# Nanobody mutations at the interface with a DUF1795 protein

The target was a DUF1795 domain-containing protein from Bacteroidota.

Target sequence: MKYFKSLVFCFLVIPAFTISAQIHQLKEISLFEDKLQIKVPIDFEVMTEELLKIKYPLSRRPTLAYSNEKGNINVAFNLTPSPANQELIETYKNTFVKTFKSFYPSAEWKDQGIRNVNGQNVGYLELITPAADTNIYNLIFFTNLNDKLLLCTFNCSEEILPEWKSTAAEIMNSLNVKK

Starting nanobody, numbered sequentially along the chain: QVQLQESGGGLVQAGGSLRLSCAASGRTSDIVRTGWYRQAPGKEREFVATIYSVGWIYYADSVKGRFTISRDNAKNTVYLQMNSLKPEDTAVYYCAAEAEIVEGDLYYGKMYKAYWGQGTQVTVSS

Modelled complex:
Amino acid sequence: MKYFKSLVFCFLVIPAFTISAQIHQLKEISLFEDKLQIKVPIDFEVMTEELLKIKYPLSRRPTLAYSNEKGNINVAFNLTPSPANQELIETYKNTFVKTFKSFYPSAEWKDQGIRNVNGQNVGYLELITPAADTNIYNLIFFTNLNDKLLLCTFNCSEEILPEWKSTAAEIMNSLNVKK
Amino acid sequence: QVQLQESGGGLVQAGGSLRLSCAASGRTSDIVRTGWYRQAPGKEREFVATIYSVGWIYYADSVKGRFTISRDNAKNTVYLQMNSLKPEDTAVYYCAAEAEIVEGDLYYGKMYKAYWGQGTQVTVSS
């Protein structure tokens, strides 16, 4: 009588990997007399005066902004005259949450909070706001720079958010304030 | 801070014309663009035309060559001249203005507040 031993197949369990939406390459920029280092997409440039007039048609404009060629994906920087330090970041965050809930009662809030980024607390708001003809994704993040409030904003249309959400977070997490 | 009052809607035969008006009051200097939208029964609201404060104009493809948006700055009024009207133009037409959010010294980038009028009915009979 021949005895057959059952062959035990070791199944290699290959986990299904979901690769996130395309990761955009970033470049480091230095702003405000080298007091701020942050990364922006490699193909972004400082907005030209022509694009600034189209995107910010009134006299109020950010201190500077980077964008793609079309200007529909933006990273804006506003170094405000408002006093700020690390102790005030939570107060600013709470104030902004209350303010934006009042301005946009129908906004879709994705997140808000405070995060330690490269040794510094950074407040942030992440929300989708209605506009007349589309919805806008906003990642607003802020900290103190030279005892003033630095406001940074990433914007894109909601339609392209799946492509850009991880990059928006990477931009915020690259923020580095020189002491 | 911005109020909008629409007027000029009504009933018209196909091939006819109407002019809609959108009068703005309040903090009109903060307006960055004003536009027209329309909503037919059972459909979503759709874009028709917009004019930026700097004079830049956009139209939906369905109305190009038939509709003209214009602005009278002295009256704070935006107009939509609608020519060669078709039954498919039948809708409630809404004016909307987008204005900058102003709060002290803080500037929030490209965050605007939209203000809407009450709507005016346009009915195009065949």

The structures and binding effects described here, however plausible, were computed and not measured.

## The end of CDR3

The first candidate, bearing D105Y/K113N, was predicted to underperform the starting design. In the binder's CDR3, Asp105 had only grazed target Ser82, while Lys113 had hydrogen-bonded to the backbone of target Phe103. The candidate could not be placed reliably on the target, so its contacts offered no explanation.

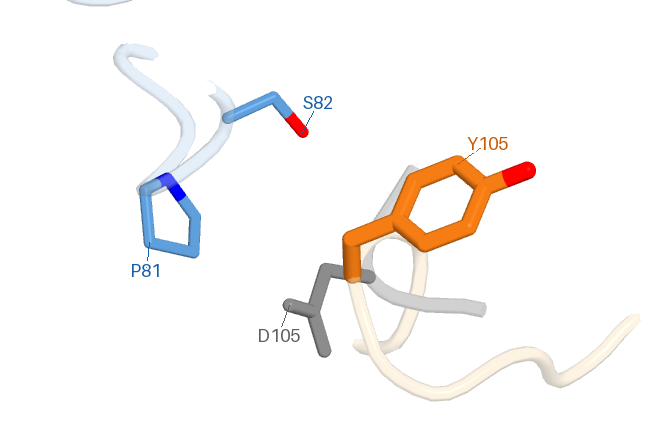
D105Y is overlaid on the earlier pose near target Pro81 and Ser82, with the old side chain gray, the new one orange and target residues blue. These views use one predicted model apiece and draw its polar contacts as dashes; the text goes by what most predictions agree on, which may be fewer bonds.

Relative to the starting design, D30W/K113L made the nanobody a poorer binder in the prediction. Asp30, in CDR1, had lightly brushed target Leu58. A leucine side chain could not reproduce the hydrogen bond of binder Lys113, but with no dependable pose, that loss could not be separated from the added bulk in CDR1.

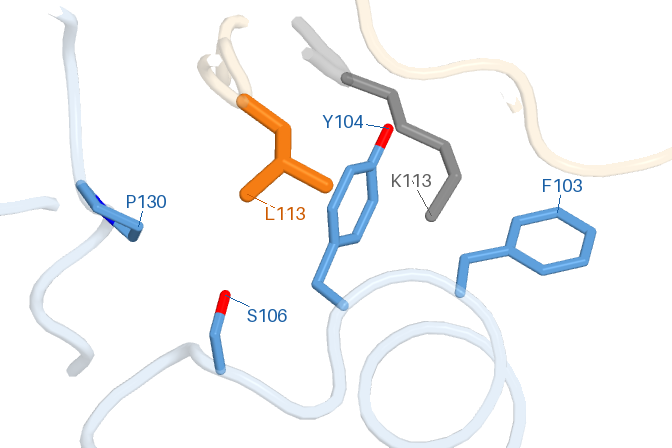
K113L is shown with target Phe103, Tyr104, Ser106 and Pro130.

Y112R/K113I greatly improved predicted binding and was carried forward. The pose shifted. Binder Arg112 kept the hydrogen bond to the backbone of target Lys55, while its own backbone switched partners from target Tyr104 to Thr129. Binder Ile113 gave up lysine's hydrogen bond and packed against target Tyr104 and Pro130, whose rings suit a nonpolar side chain. Next door, binder Ala114 gained a backbone hydrogen bond with target Pro130. Neither mutation could be credited alone.

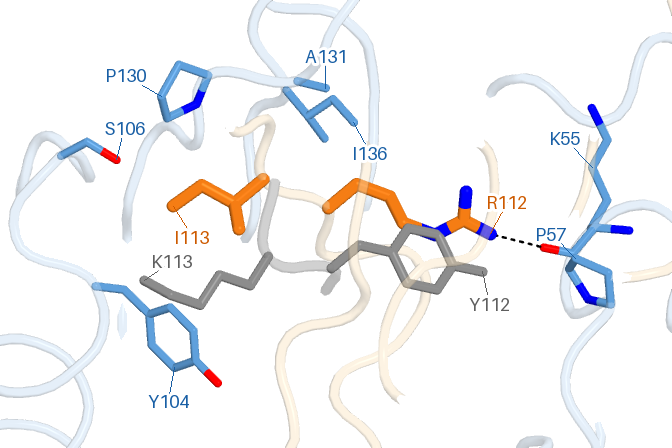
Y112R/K113I is shown with target residues including Lys55, Tyr104 and Pro130.

For modelled binding to the target, D30F/I113N was very harmful compared with the best design so far. No reliable pose emerged. Polar asparagine was presumably a poor substitute for isoleucine against target Tyr104 and Pro130, although the aromatic ring at binder position 30 may also have contributed.

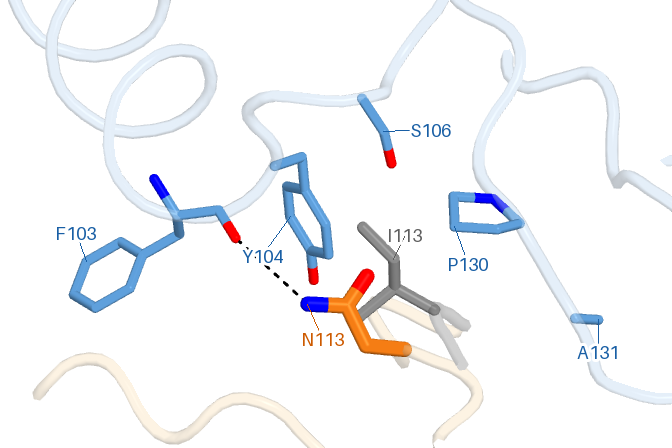
I113N is shown near target Phe103, Tyr104 and Pro130.

## CDR2, CDR3 and the target's Lys53 to Arg60 segment

Against the target, the W56L/G109K candidate was predicted to perform far worse than the best design so far. Binder Trp56, in CDR2, had rested on target Lys53 and Ile54, and binder Gly109 had skimmed target Tyr56, Ala76, Thr153 and Asn155. A long, charged lysine may have been hard to accommodate there, but the new pose was too uncertain to tell.

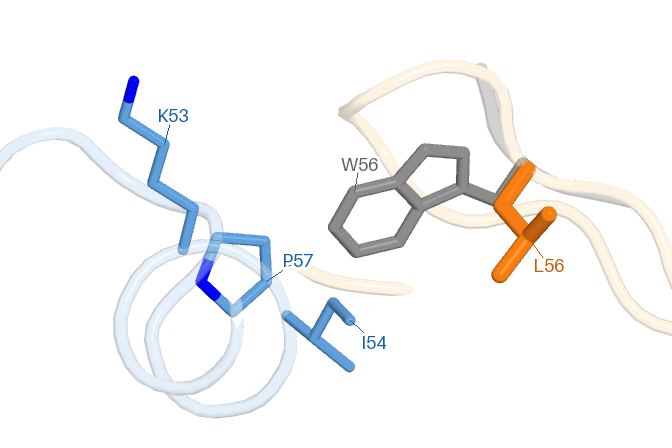
W56L is overlaid on the earlier pose beside target Lys53, Ile54 and Pro57.

The binder bearing R33Y/Y107L fell far short of the best design so far in predicted binding. Replacing Arg33 in CDR1 removed a salt bridge to target Asp133, and the nanobody adopted a different pose, with Tyr33 against target Phe103. Binder Tyr107 had lain against target Arg60; Leu107 hydrogen-bonded to that residue through its backbone and packed against target Phe100, Ile140 and Thr153. These new contacts apparently did not make up for the original arrangement.

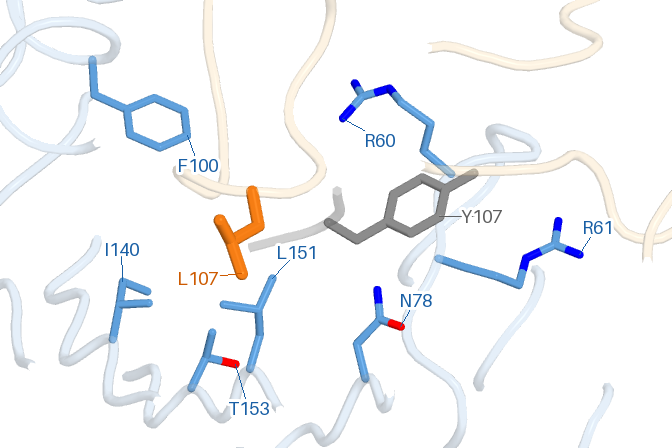
Y107L is shown with target residues including Arg60, Phe100, Ile140 and Thr153.

Relative to the best design so far, E103D/R112K gave a much poorer predicted binder. Binder Glu103 had packed against target Thr99, whereas the shorter aspartate scarcely reached target Phe96 and Thr99. Binder Lys112 retained the hydrogen bonds to target Lys55 and Thr129, and binder Tyr107 gained packing against target Tyr56 and Pro62. The contacts did not explain so large a loss from two charge-preserving mutations.

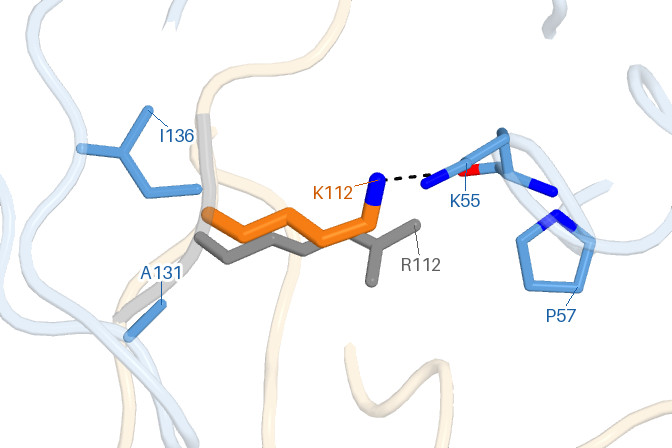
R112K is shown with target Lys55, Pro57, Ala131 and Ile136.

Y108K/I113L sharply weakened computed binding. Binder Tyr108 had made only glancing contact with target Thr153, while Ile113 had sat against target Tyr104 and Pro130. The new charge or leucine's different branching could have been responsible, but there was no trustworthy pose to examine.

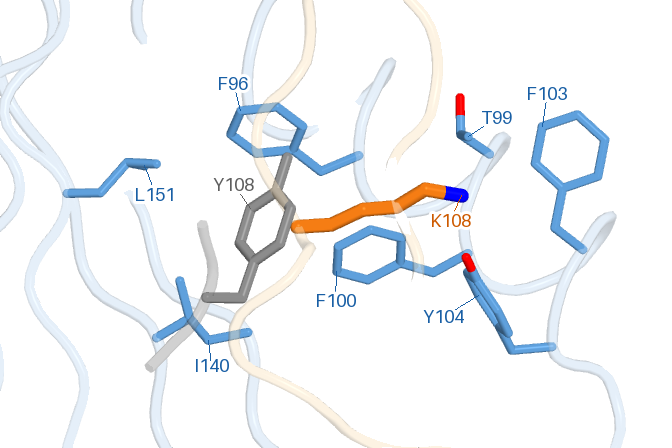
Y108K is overlaid on the earlier pose near target Phe96, Phe100, Phe103 and Tyr104.

For predicted binding, W56R/K110G was beneficial, and both mutations were kept. Binder Arg56 only brushed target Ile54, giving up tryptophan's packing on that residue and target Lys53. Binder Gly110, like the lysine before it, lightly touched target Tyr56 and Asn155, though it no longer reached target Asn138. These contacts did not account for the gain. One possibility was that removing the lysine relieved crowding or repulsion near a basic stretch of the target.

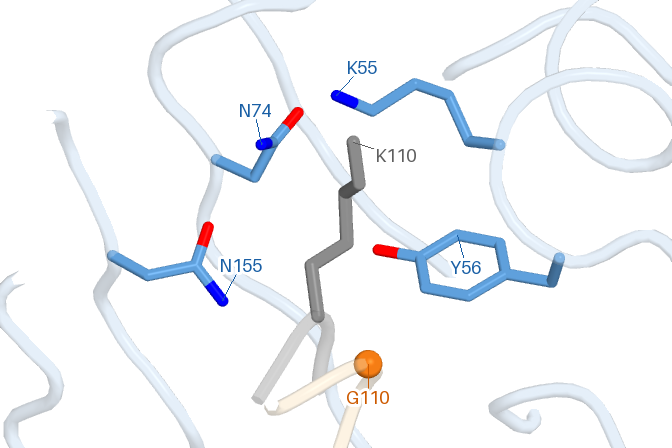
K110G is shown with target Lys55, Tyr56, Asn74 and Asn155.

The R56F/V102Y candidate was expected to perform worse against the target than the best design so far. Binder Phe56 restored packing against target Ile54. Binder Tyr102 stayed against target Arg60 but lacked the backbone hydrogen bond that Val102 had made to target Tyr104, and binder Met111 lost its packing on target Leu127. Those losses may have outweighed anything the ring in CDR2 offered.

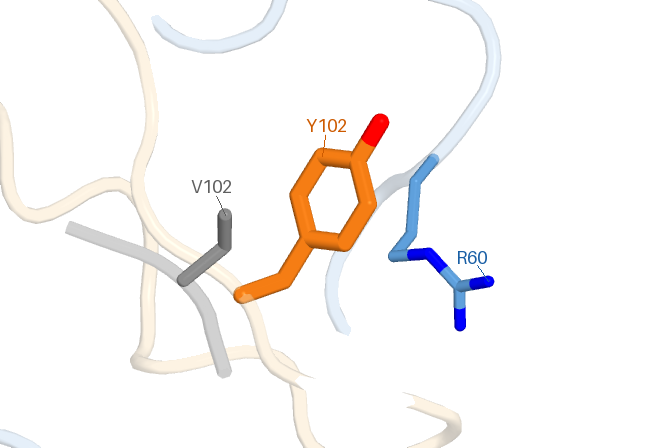
V102Y is shown beside target Arg60.

## The middle of CDR3

The binder bearing L106S/A114P was predicted to underperform the best design so far by a wide margin. Its Leu106 had packed against target Thr80 and Phe96, whereas the small, polar serine made only faint contacts. Proline has no amide hydrogen, and Pro114 lost alanine's backbone hydrogen bond with target Pro130. Binder Arg112 also lost its bond to target Thr129, and binder Ile113 its packing on target Pro130. Both sites plausibly contributed, despite some new packing elsewhere.

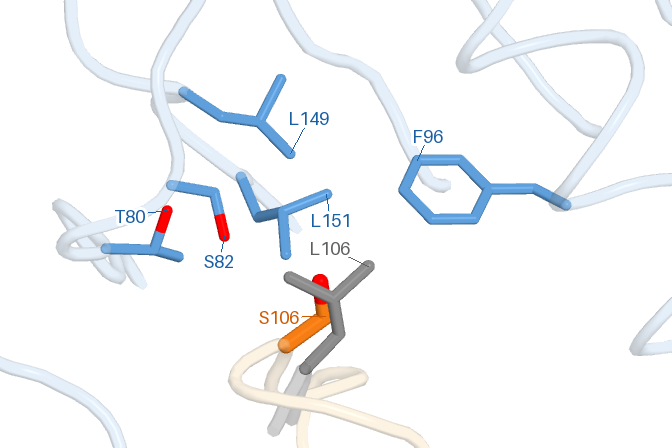
L106S is shown with target residues including Thr80, Phe96 and Leu151.

Relative to the best design so far, D105L/G109L made the nanobody a better predicted binder, and the pair was carried forward. Binder Asp105 had lacked a steady partner, and Gly109 had hardly touched the target. In a shifted pose, Leu105 packed against target Tyr92, Phe96 and Leu149, and Leu109 against target Phe100, Ile140 and Leu151. Covering this hydrophobic surface probably outweighed the packing lost by binder Ile101, Glu103 and Met111. Binder Glu100 also gained a hydrogen bond to the backbone of target Leu58.

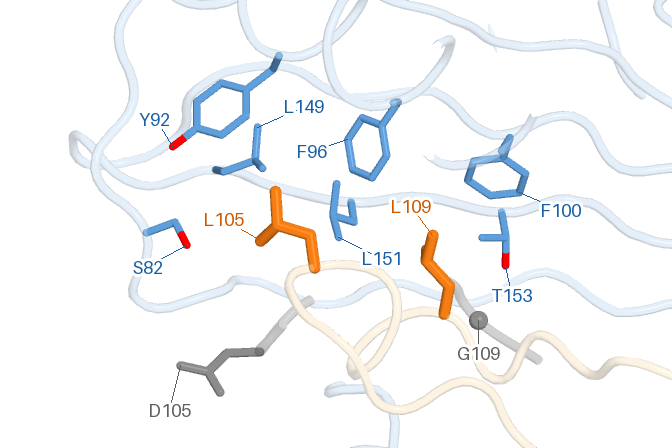
D105L/G109L is shown with target residues including Tyr92, Phe96, Phe100, Leu149 and Leu151.

S53M/G110W weakened modelled binding. Both original residues had made only slight contact. Binder Met53 now leaned on target Leu58, and Trp110 spread across target Tyr56, Arg60, Arg61, Pro62 and Asn78. Binder Glu100 gained a salt bridge to target Arg60 but lost its hydrogen bonds to the backbone of target Leu58 and Ser59. The added bulk may therefore have made new contacts at the expense of a well-fitted polar network.

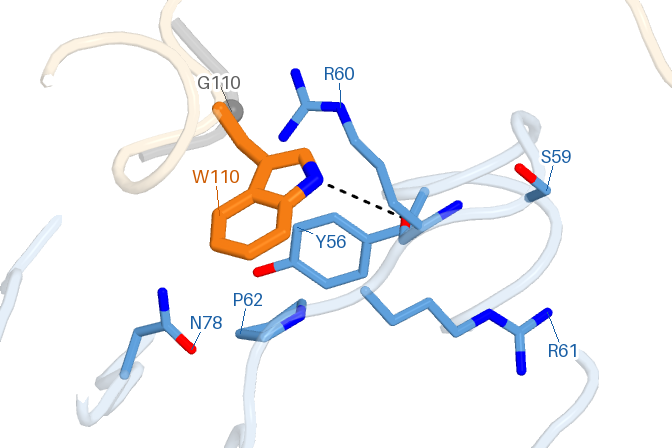
G110W is shown with target residues including Tyr56, Arg60, Pro62 and Asn78.

## Around the target's Phe103, Tyr104 and Leu58

For binding to the target, V32Y/I113Y was predicted to be very harmful. Binder Val32 had packed against target Pro57 and Leu58, whereas Tyr32 met target Lys55 and Pro57. Binder Ile113, which by now lay against target Phe103 and Tyr104, gave way to a tyrosine that packed against Tyr104 alone. One or both sites seemed to suit a compact, branched side chain better than a large ring.

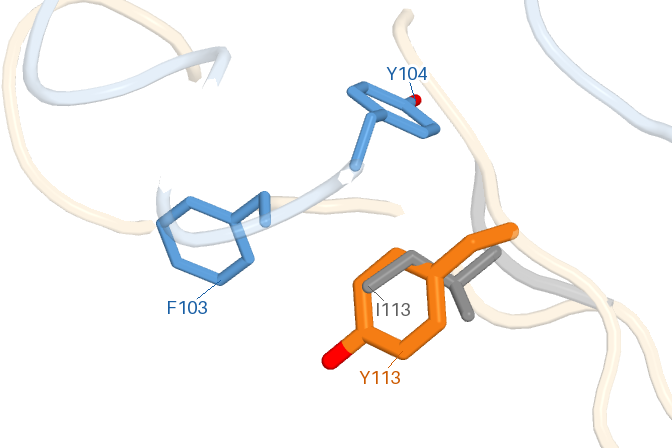
I113Y is shown with target Phe103 and Tyr104.

Against the target, the L105D/I113K candidate performed worse in the prediction than the best design so far. Both mutations restored starting residues. Binder Asp105 hydrogen-bonded to target Ser82 and still met Phe96, but lost the packing on target Tyr92 and Leu149. Binder Lys113 exchanged packing against aromatic rings for a hydrogen bond to the backbone of target Phe103. Together, the polar bonds appeared to be worth less than the nonpolar contacts they replaced.

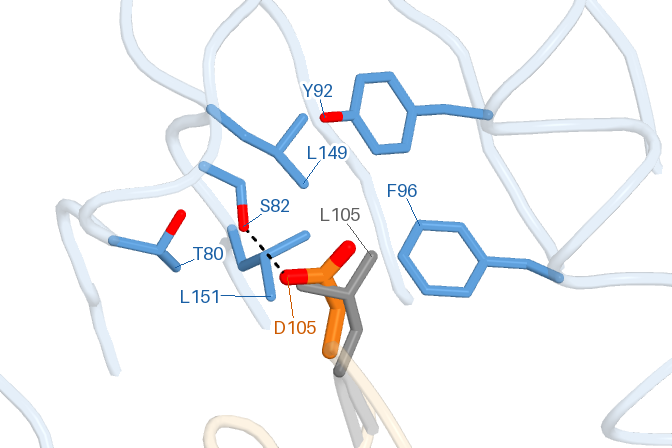
L105D is shown with target residues including Ser82, Tyr92, Phe96 and Leu149.

The binder bearing M111N/R112Y was computed to underperform the best design so far. Its Met111 had packed against target Phe100, Tyr104 and Asn138; asparagine kept the Phe100 contact and hydrogen-bonded to Asn138, but no longer packed on Tyr104. Binder Tyr112 preserved the hydrogen bonds to target Lys55 and Tyr104 but lacked arginine's bond to the backbone of target Ile54. Either loss could have mattered, as could binder Val32 slipping off target Leu58.

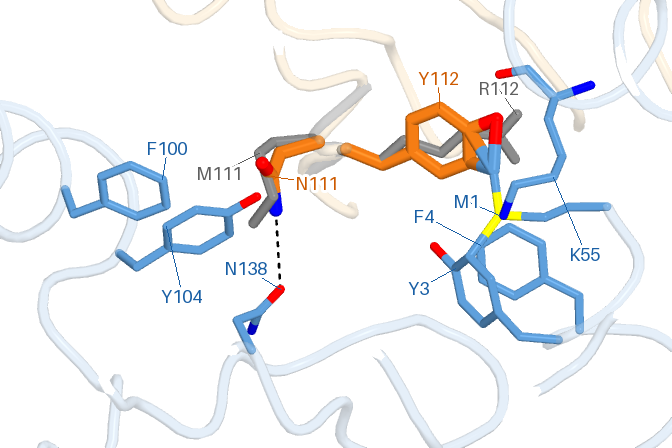
M111N/R112Y is shown with target residues including Lys55, Phe100, Tyr104 and Asn138.

Relative to the best design so far, V102I/Y107R gave a roughly equivalent predicted binder and was not kept. Binder Ile102 packed against target Leu58 as valine had. Binder Arg107 retained both the packing and the backbone-to-backbone hydrogen bond with target Arg60, despite bringing like charges together. Such a bond requires no particular side chain, which may explain the tolerance.

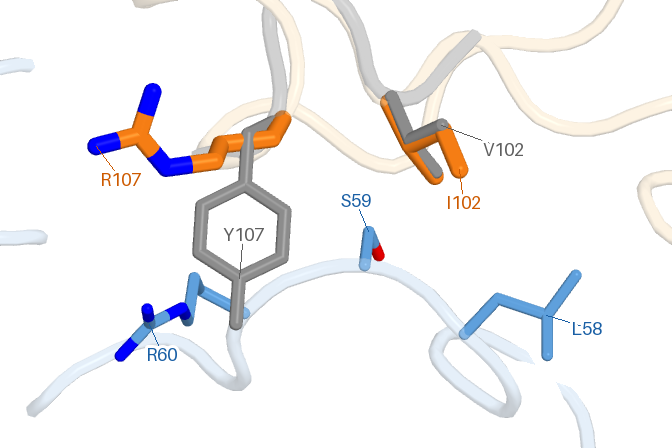
V102I/Y107R is shown with target Leu58, Ser59 and Arg60.

## The whole interface

The best design overall carried W56R/D105L/G109L/K110G/Y112R/K113I and was predicted to bind far better than the starting nanobody.

Final sequence: QVQLQESGGGLVQAGGSLRLSCAASGRTSDIVRTGWYRQAPGKEREFVATIYSVGRIYYADSVKGRFTISRDNAKNTVYLQMNSLKPEDTAVYYCAAEAEIVEGLLYYLGMRIAYWGQGTQVTVSS

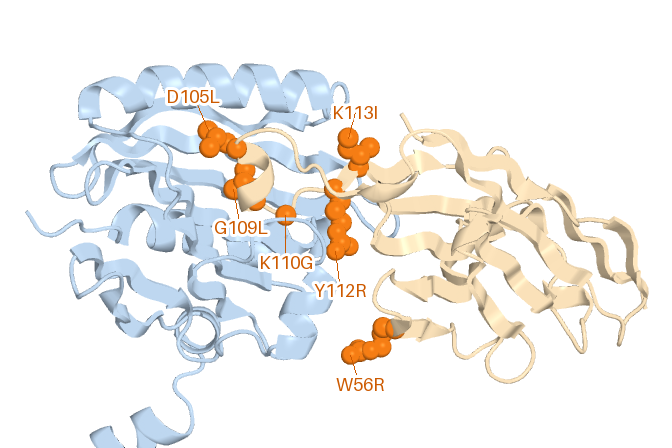
The final complex is shown with the target pale blue, the binder pale orange and the side chains that differ from the start as orange spheres.

Because mutations came in pairs, preferences at single positions remained inferences. The predictions favored a CDR3 that covered the target's hydrophobic surface, from Tyr92 to Tyr104 and across Ile140, Leu149 and Leu151, with aliphatic side chains: leucines at binder positions 105, 106 and 109, methionine at 111 and isoleucine at 113.

Around that core, the favored design held the target's backbone with hydrogen bonds from binder Glu100, Tyr107 and Arg112. Binder Arg33 and Arg56 formed salt bridges with target Asp133 and Glu50, respectively. Small residues were favored at binder positions 32, 110 and 114, while 102 and 107 tolerated isoleucine and arginine together.

The predictions disfavored candidates that put polar or charged residues in the hydrophobic core, large rings at binder positions 32, 102, 110 or 113, or proline at 114, as well as those that gave up the salt bridge from binder Arg33. Even lysine at 112 and leucine at 113 appeared only in poorer candidates, suggesting that this target called for a particular side-chain shape as well as suitable chemistry.